The target was the transcriptional regulator MntR, from Bacillota.

Target sequence: MTINESVENYLETILILSQKSPIVRSIDIATELNFKKSSVSVAMKNLREKEYITMTNEGYIHLTEAGQKIANMVYEKHTFLSGWLENLGVNDKTAAEDACRIEHVISNESFEAIKKYVNKNTRNINL

Starting nanobody, numbered sequentially along the chain: DVQLVESGGGLVQAGGSLGLSCAASGTLFIILSMGWYRQAPGKQREMVATSFGKDTVLYADSAKGRFTISRDNAKNTVYLQMNSLKPEDTAVYYCNYKERDSLGGRKKYWGQGTQVTVSS

Co-folded model of the target and the binder:
Amino acid sequence: MTINESVENYLETILILSQKSPIVRSIDIATELNFKKSSVSVAMKNLREKEYITMTNEGYIHLTEAGQKIANMVYEKHTFLSGWLENLGVNDKTAAEDACRIEHVISNESFEAIKKYVNKNTRNINL
Amino acid sequence: DVQLVESGGGLVQAGGSLGLSCAASGTLFIILSMGWYRQAPGKQREMVATSFGKDTVLYADSAKGRFTISRDNAKNTVYLQMNSLKPEDTAVYYCNYKERDSLGGRKKYWGQGTQVTVSS
């Protein structure tokens, strides 16, 4: 299990919450992930030190450009892998769970290769 | 609560075209996929076209080359352009949205359906 899985999970969660609410705080993340508030506070400090997030004096969390890039990539991996597995005949629950596991460990090179293969085959099947 | 509203169905002669649209109302969290299914009388509901990821689309064999799915993410709207329609395309067409909620759960939404009838 890579250290990046934890970072990617937090960044994706911040992205998701920011689409529902203009305000994201550590307690919102802790509730979302069902994690201890103390663990989330340590993680937010680490993300801030890595410059993936900023925090206001009120504790409001914002993704930086770098954090946004990571979060968007993980999000795309999730939505693509989940949809693809379902179209292969995997049920919804299994597809979503396996997509969550794969999105953090698959290289960008391999992900892009799979995506290219799938997109090419959908274009070519009817010709 | 999210409600899906389909439009664009109707009666068309074989060889004709129809455009379907489906707009989501209410608050959507993270959209995983948008798609079109159909159900003819006495048959099971089947996938026609689905859109997921950034720009991936998949089609049922029966739809390939004739139907085009597209979406407008800003409007939470999915479209199905149907060309070269055949009587066997006659069915109730349903849109389907899948979302990932904030807890990692999945919610599926179905529209009420819109009738497409293709006369010979």

All structures and binding outcomes here came from computation, and none was measured.

The first round made two swaps in the binder's CDR2, T to A at position 56 and L to M at position 58. T56 had rested on target F80 and hydrogen-bonded to N119, while L58 lay against target N87 and T122. The swapped form was predicted to perform on a par with the starting design, which remained the reference. A56 kept the F80 contact without the hydrogen bond, M58 met target N87 and V118, and binder T50 gained a hydrogen bond to N87. The gains may have offset the losses.

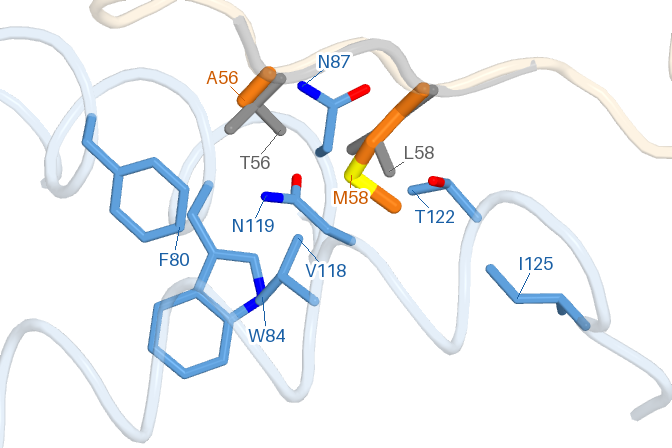
T to A at position 56 and L to M at position 58 near target F80, N87, V118 and N119, with old side chains gray, new ones orange and target residues blue. Here and below, any dashes link polar atoms that lie close in one sampled model; the text goes by what most predictions agree on, which may be fewer bonds.

Round two swapped G to R at position 53, where the CDR2 glycine had only grazed target T79 and F80. Following the swap, predicted binding was reduced, and no reliable pose emerged. A long, charged side chain probably found little room so close to the target helix.

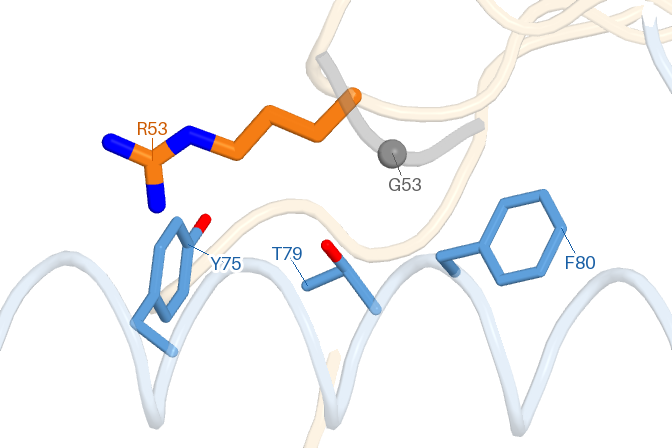
G to R at position 53, laid onto the earlier pose, with target Y75, T79 and F80.

Round three changed F to N at position 29 in CDR1, whose ring had leaned on target I16 and K20. The prediction for this variant versus the reference was weaker binding. Its placement was uncertain, and a polar amide may have been a poor neighbor for the nonpolar I16.

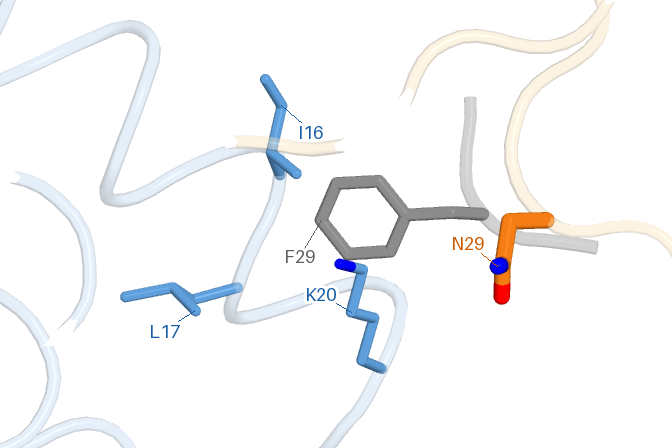
F to N at position 29, with target I16, L17 and K20.

Round four paired D to T at position 55 with L to S at position 58. In CDR2, D55 had brushed target N119 and L58 had covered N87 and T122. With these swaps, the predicted affinity fell, and the binder had no dependable pose. Serine offers much less packing surface than leucine, though the change at 55 could equally have mattered.

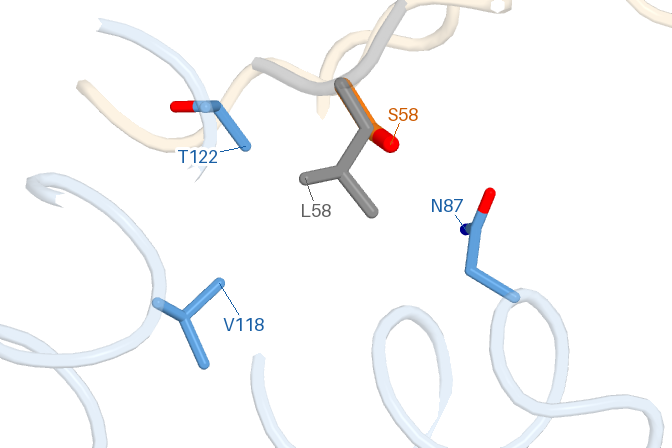
L to S at position 58, laid onto the earlier pose, with target N87, V118 and T122.

Round five combined G to R at position 53, beside target T79 and F80, with S to T at position 102, where the CDR3 serine had touched target E32. Against the target, this form was computed to perform worse than the reference and could not be placed with confidence. The arginine had been unfavorable alone, so the threonine's own effect was unclear.

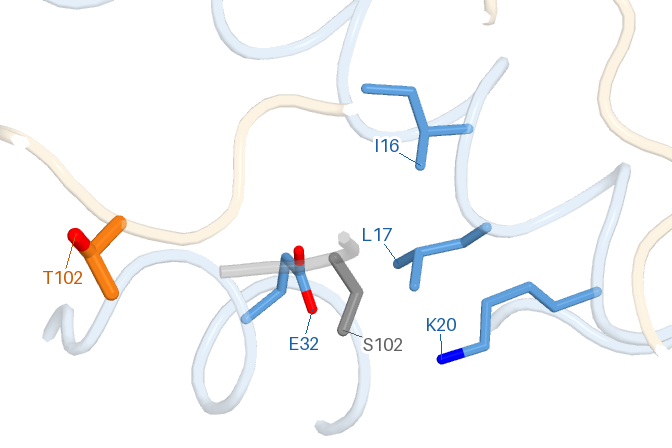
S to T at position 102, laid onto the earlier pose, with target I16, K20 and E32.

Round six took T to A at position 50 and R to K at position 106. T50 in CDR2 had scarcely reached target N87. R106 in CDR3 had lain along target D92, K93 and A96, hydrogen-bonding to the D92 backbone. Following the swaps, modelled binding was reduced, with no trustworthy pose. Lysine keeps the charge but lacks arginine's flat, multi-donor head, a possible cost that could not be separated from losing the threonine.

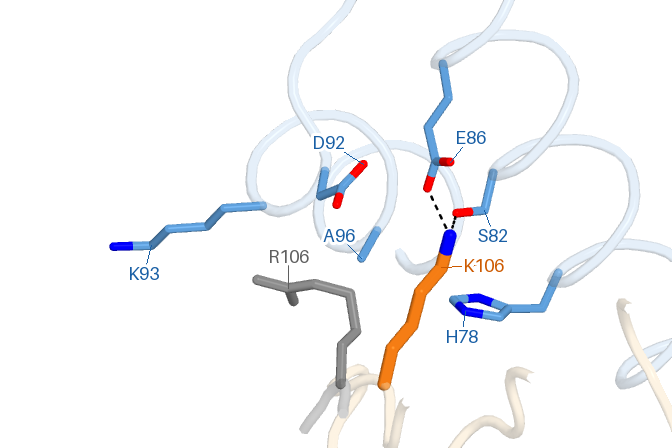
R to K at position 106, with target E86, D92, K93 and A96.

Round seven tried T to I at position 56 and L to Y at position 58. The old CDR2 pair had contacted target F80, N119, N87 and T122. Set against the reference, the variant was predicted to be weaker, and its pose was unresolved. A branched side chain with no hydroxyl, together with a larger polar ring, may have fitted this patch badly.

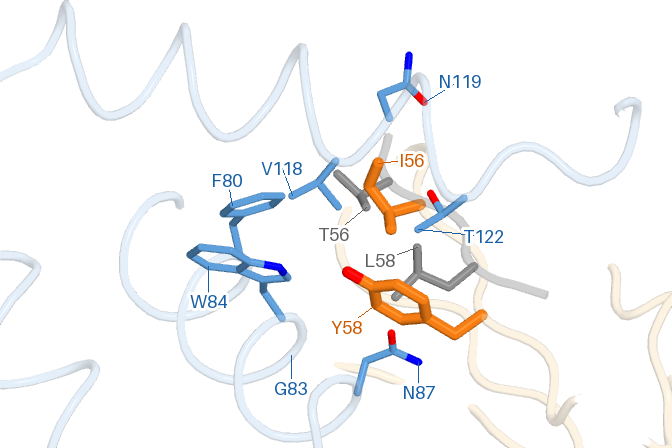
T to I at position 56 and L to Y at position 58, with target F80, W84, N87 and N119.

Round eight swapped D to N at position 55, at the edge of target N119, and K to N at position 108, where the CDR3 lysine had formed a salt bridge with target D92. With both charges removed, the expected affinity fell. No convincing complex was obtained. Asparagine cannot form that salt bridge, which was a plausible cause, although neither swap was tested alone.

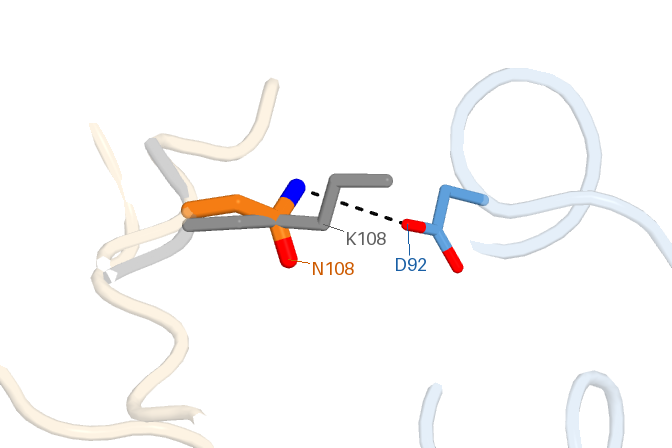
K to N at position 108, with target D92.

Round nine joined G to R at position 53, next to target T79 and F80, with L to F at position 103, a CDR3 residue that had no steady target contact. This form was predicted to perform worse than the reference and lacked a settled pose. The arginine could account for that, so little was learned about the phenylalanine.

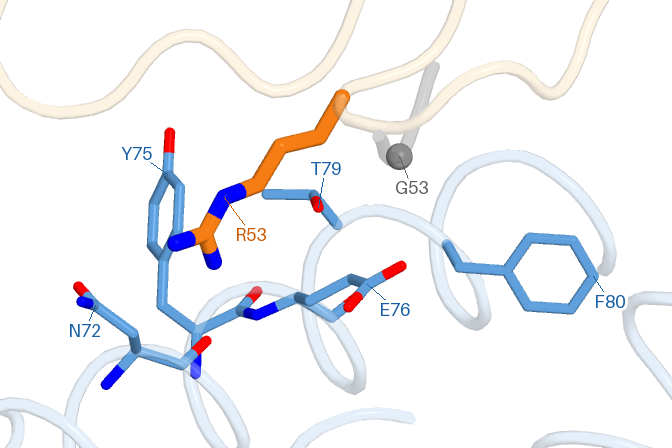
G to R at position 53, laid onto the earlier pose, with target Y75, E76, T79 and F80.

Round ten made F to H at position 29 and T to A at position 50. F29 had sat on target I16 and K20, and T50 had been in faint contact with target N87. Following these swaps, computed binding was reduced, and the binder's position was in doubt. Histidine, like asparagine, may have been too polar here, but the alanine had also appeared in a weaker variant.

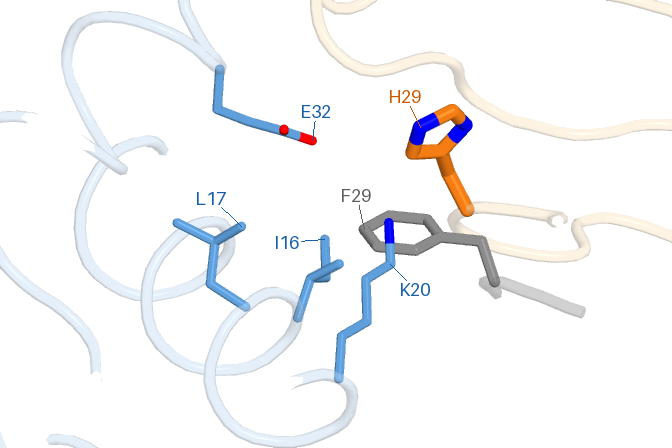
F to H at position 29, with target I16, L17 and K20.

Round eleven changed L to F at position 58, against target N87 and T122, and S to A at position 102, against target E32. The prediction for the pair versus the reference was equivalent binding, so neither swap was kept. Both new residues retained the old partners. Binder L28 added a backbone hydrogen bond to target K20, and binder T50 a hydrogen bond to target N87. This pose apparently tolerated a nonpolar ring at 58 and did not need the hydroxyl at 102.

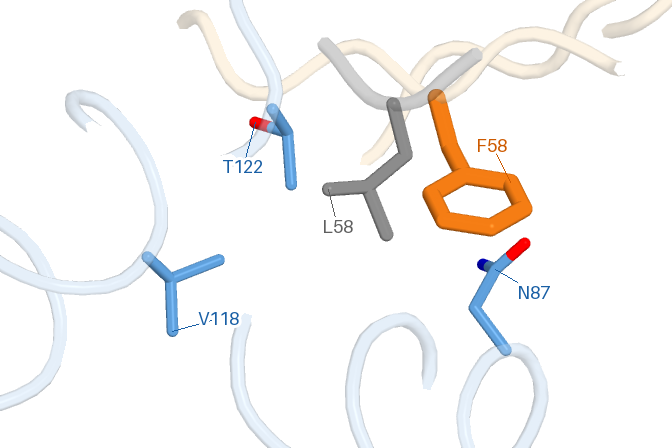
L to F at position 58, with target N87, V118 and T122.

Round twelve swapped I to L at position 30 in CDR1 and V to A at position 57 in CDR2. I30 had packed against target I16 and Y75, and the V57 backbone had hydrogen-bonded to target T122. With these swaps, the predicted affinity rose sharply, and the variant became the reference.

The pose shifted. L30 rested on target Y75, and the A57 backbone bonded to target N119. Binder F29 gained target Q19, and binder L32 gained target Y75 and E76. Meanwhile binder F52, T56 and L58 lost their respective links to target W84, N119 and T122. Both swaps removed a branch next to the backbone, which may have let the loops settle better, but neither could be credited separately.

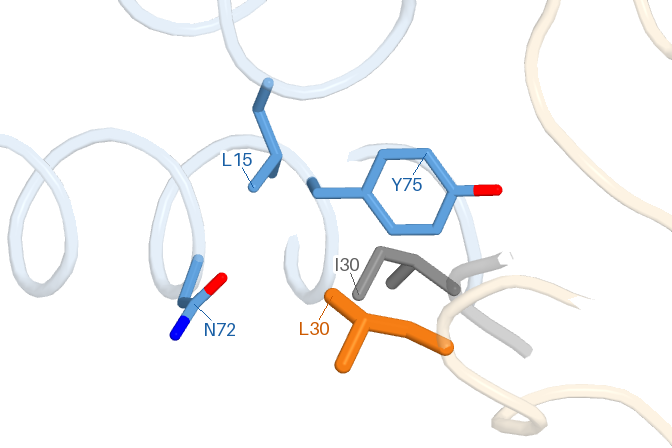
I to L at position 30, with the old binder laid onto the new pose beside target L15, N72 and Y75.

Round thirteen tried L to F at position 58 with E to Q at position 99. L58 now lay against target W84, N87 and V118, while E99 in CDR3 had skimmed target Y75. This form was predicted to perform far worse than the reference, with no credible pose. Since phenylalanine had been tolerated earlier, either the shifted pose left it less room or the lost charge at 99 mattered.

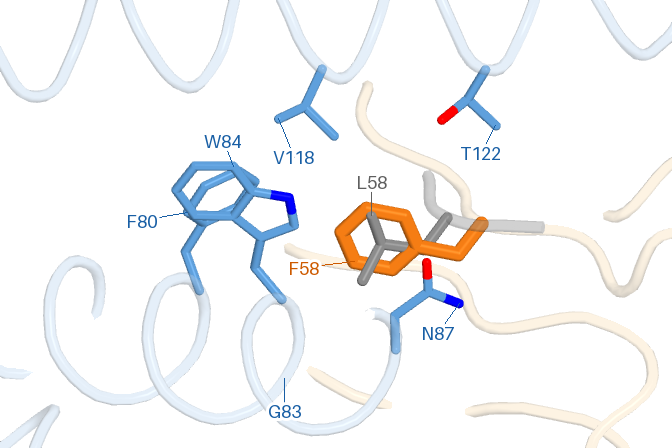
L to F at position 58, with target W84, N87 and V118.

Round fourteen made T to M at position 56 and G to Y at position 104. T56 had touched target F80 and K115, and the G104 backbone in CDR3 had hydrogen-bonded to target H78. Following the swaps, predicted binding was essentially unaltered, and the reference stood. M56 additionally reached target V118 and N119, and Y104 met target C100. Binder K98, R100 and D101 gained contacts with target E86, I16 and K20 respectively, while binder S102 lost target E32. The extra contacts seemed to bring no net benefit.

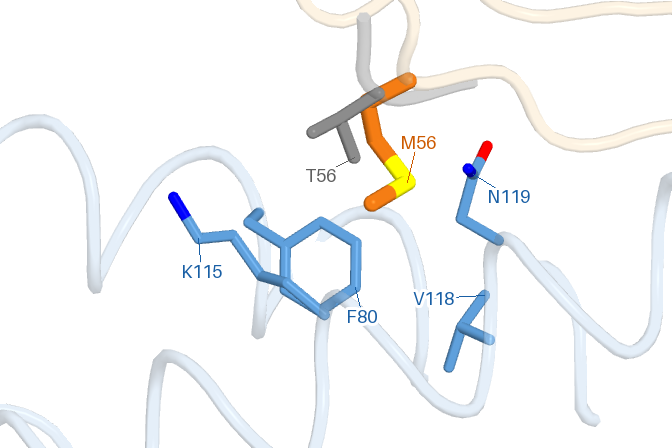
T to M at position 56, with target F80, K115, V118 and N119.

Round fifteen swapped S to L at position 33 and R to Y at position 100. S33 in CDR1 had just reached target T79. R100 in CDR3 had formed salt bridges with target E12 and E103, packed against E12, Y75 and H78, and made a backbone hydrogen bond to Y75. Compared with the reference, the variant was predicted to be much weaker, and no pose could be trusted. Tyrosine cannot balance two glutamates, which was the likelier explanation, although crowding by the leucine remained possible.

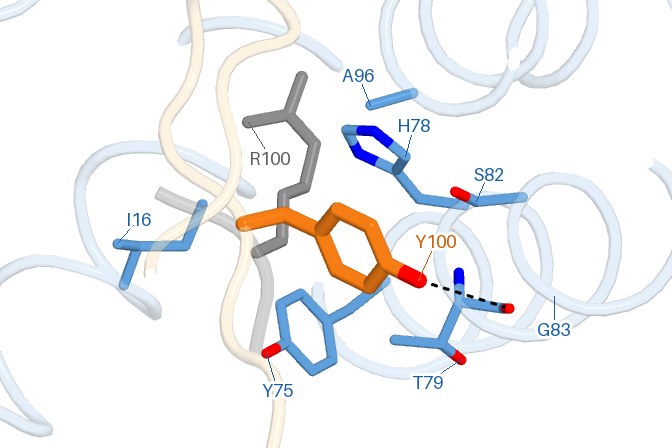
R to Y at position 100, with target I16, Y75, H78 and T79.

Round sixteen changed L to M at position 30, where the CDR1 leucine had rested on target Y75. The modelled affinity stayed about where it was, and leucine was retained. M30 reached target L15 and N72 as well as Y75, while binder framework residue K64 lost target I125. Either flexible nonpolar side chain appeared to suit the site.

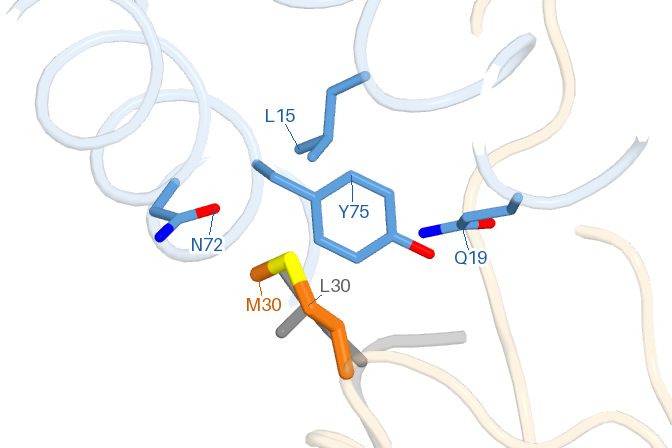
L to M at position 30, with target L15, Q19, N72 and Y75.

Round seventeen swapped F to G at position 29. Since the pose shift, this CDR1 ring had lain against target L15, Q19 and Y75. The glycine form was predicted to perform better than the reference and replaced it.

The pose moved again, leaving G29 in only slight contact with target Q19. Binder L30 picked up Q19, the binder I31 backbone bonded to target Y75, and binder F52 regained target W84. Binder L32 lost target Y75 and E76, and binder M47 lost target N87. Removing the ring may have freed CDR1 to sit more comfortably. The weaker asparagine and histidine variants came from an earlier pose and lacked glycine's backbone freedom, so they had not established a need for the ring.

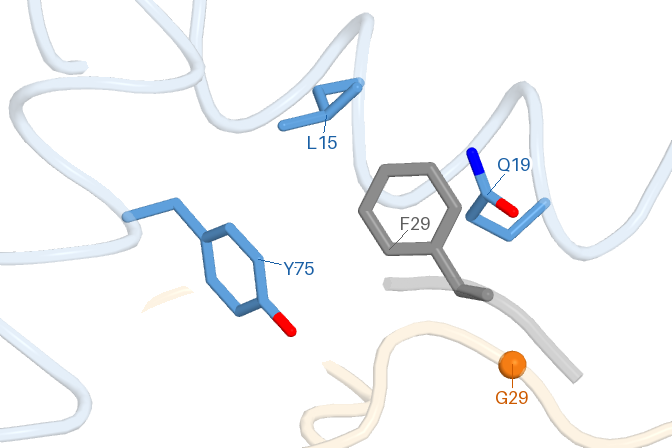
F to G at position 29, with target L15, Q19 and Y75.

Round eighteen made two CDR3 swaps, D to E at position 101 and G to T at position 104. The D101 backbone had hydrogen-bonded to target K20, and G104 now hovered at the edge of target A96 and C100. Following the swaps, predicted binding was enhanced, and both were kept. E101 preserved the backbone bond, T104 packed against target E97 and C100, and binder R106 gained contact with target A96. Threonine may have filled a small gap, though the glutamate's share was not isolated.

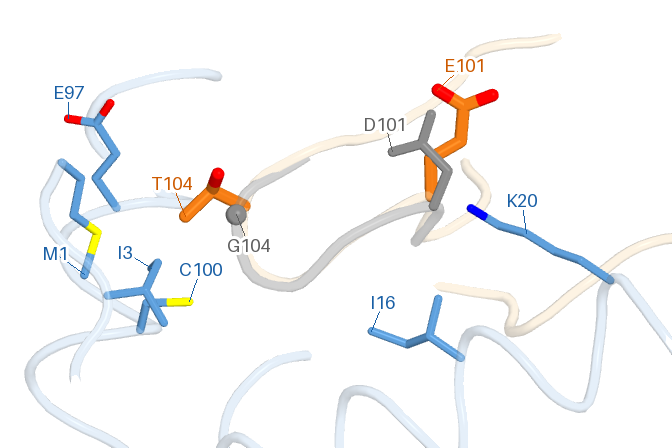
D to E at position 101 and G to T at position 104, with target K20, E97 and C100.

That design was the best overall, with a confidently modelled interface and far stronger predicted binding than the start. It carried F to G at position 29, I to L at position 30, V to A at position 57, D to E at position 101 and G to T at position 104.

Final sequence: DVQLVESGGGLVQAGGSLGLSCAASGTLGLILSMGWYRQAPGKQREMVATSFGKDTALYADSAKGRFTISRDNAKNTVYLQMNSLKPEDTAVYYCNYKERESLTGRKKYWGQGTQVTVSS

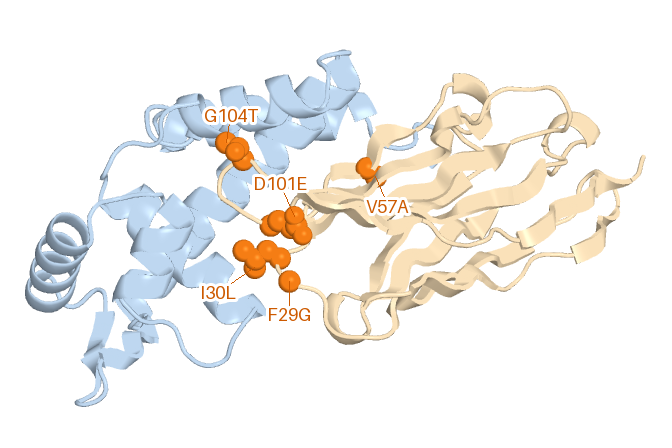
The final complex, with the target pale blue, the binder pale orange and side chains that differ from the start as orange spheres.

Taken together, the predictions favored nonpolar packing from CDR1 and CDR2 against the target's helices. Binder position 30 suited leucine or methionine, with the final leucine covering target L15, I16, Q19 and Y75, and glycine was preferred beside it at 29. Binder L32 sat on target T79, F52 on target F80, G83 and W84, and L58 on target N87 and T122. Of these, only 58 was varied, and leucine was its safest residue. Binder D55 and T56 hydrogen-bonded to target N119, while backbone groups of binder A57, G65 and F67 held target T122, N124 and N126.

The models also favored positive side chains facing the target's acidic residues: binder R100 for target E12 and E103, K98 and R106 for target E86 and D92, K108 for target D92, and K54 for target E76. At the CDR3 tip, binder L103 packed against target I3, N9, E12 and L33, and the favored pairing was glutamate at 101 with a compact threonine at 104.

The predictions argued against arginine at binder position 53 and, in the starting pose, asparagine at 29. Replacing R100, R106 or K108, or putting serine or tyrosine at 58, also accompanied weaker predicted binding, though always alongside a second swap.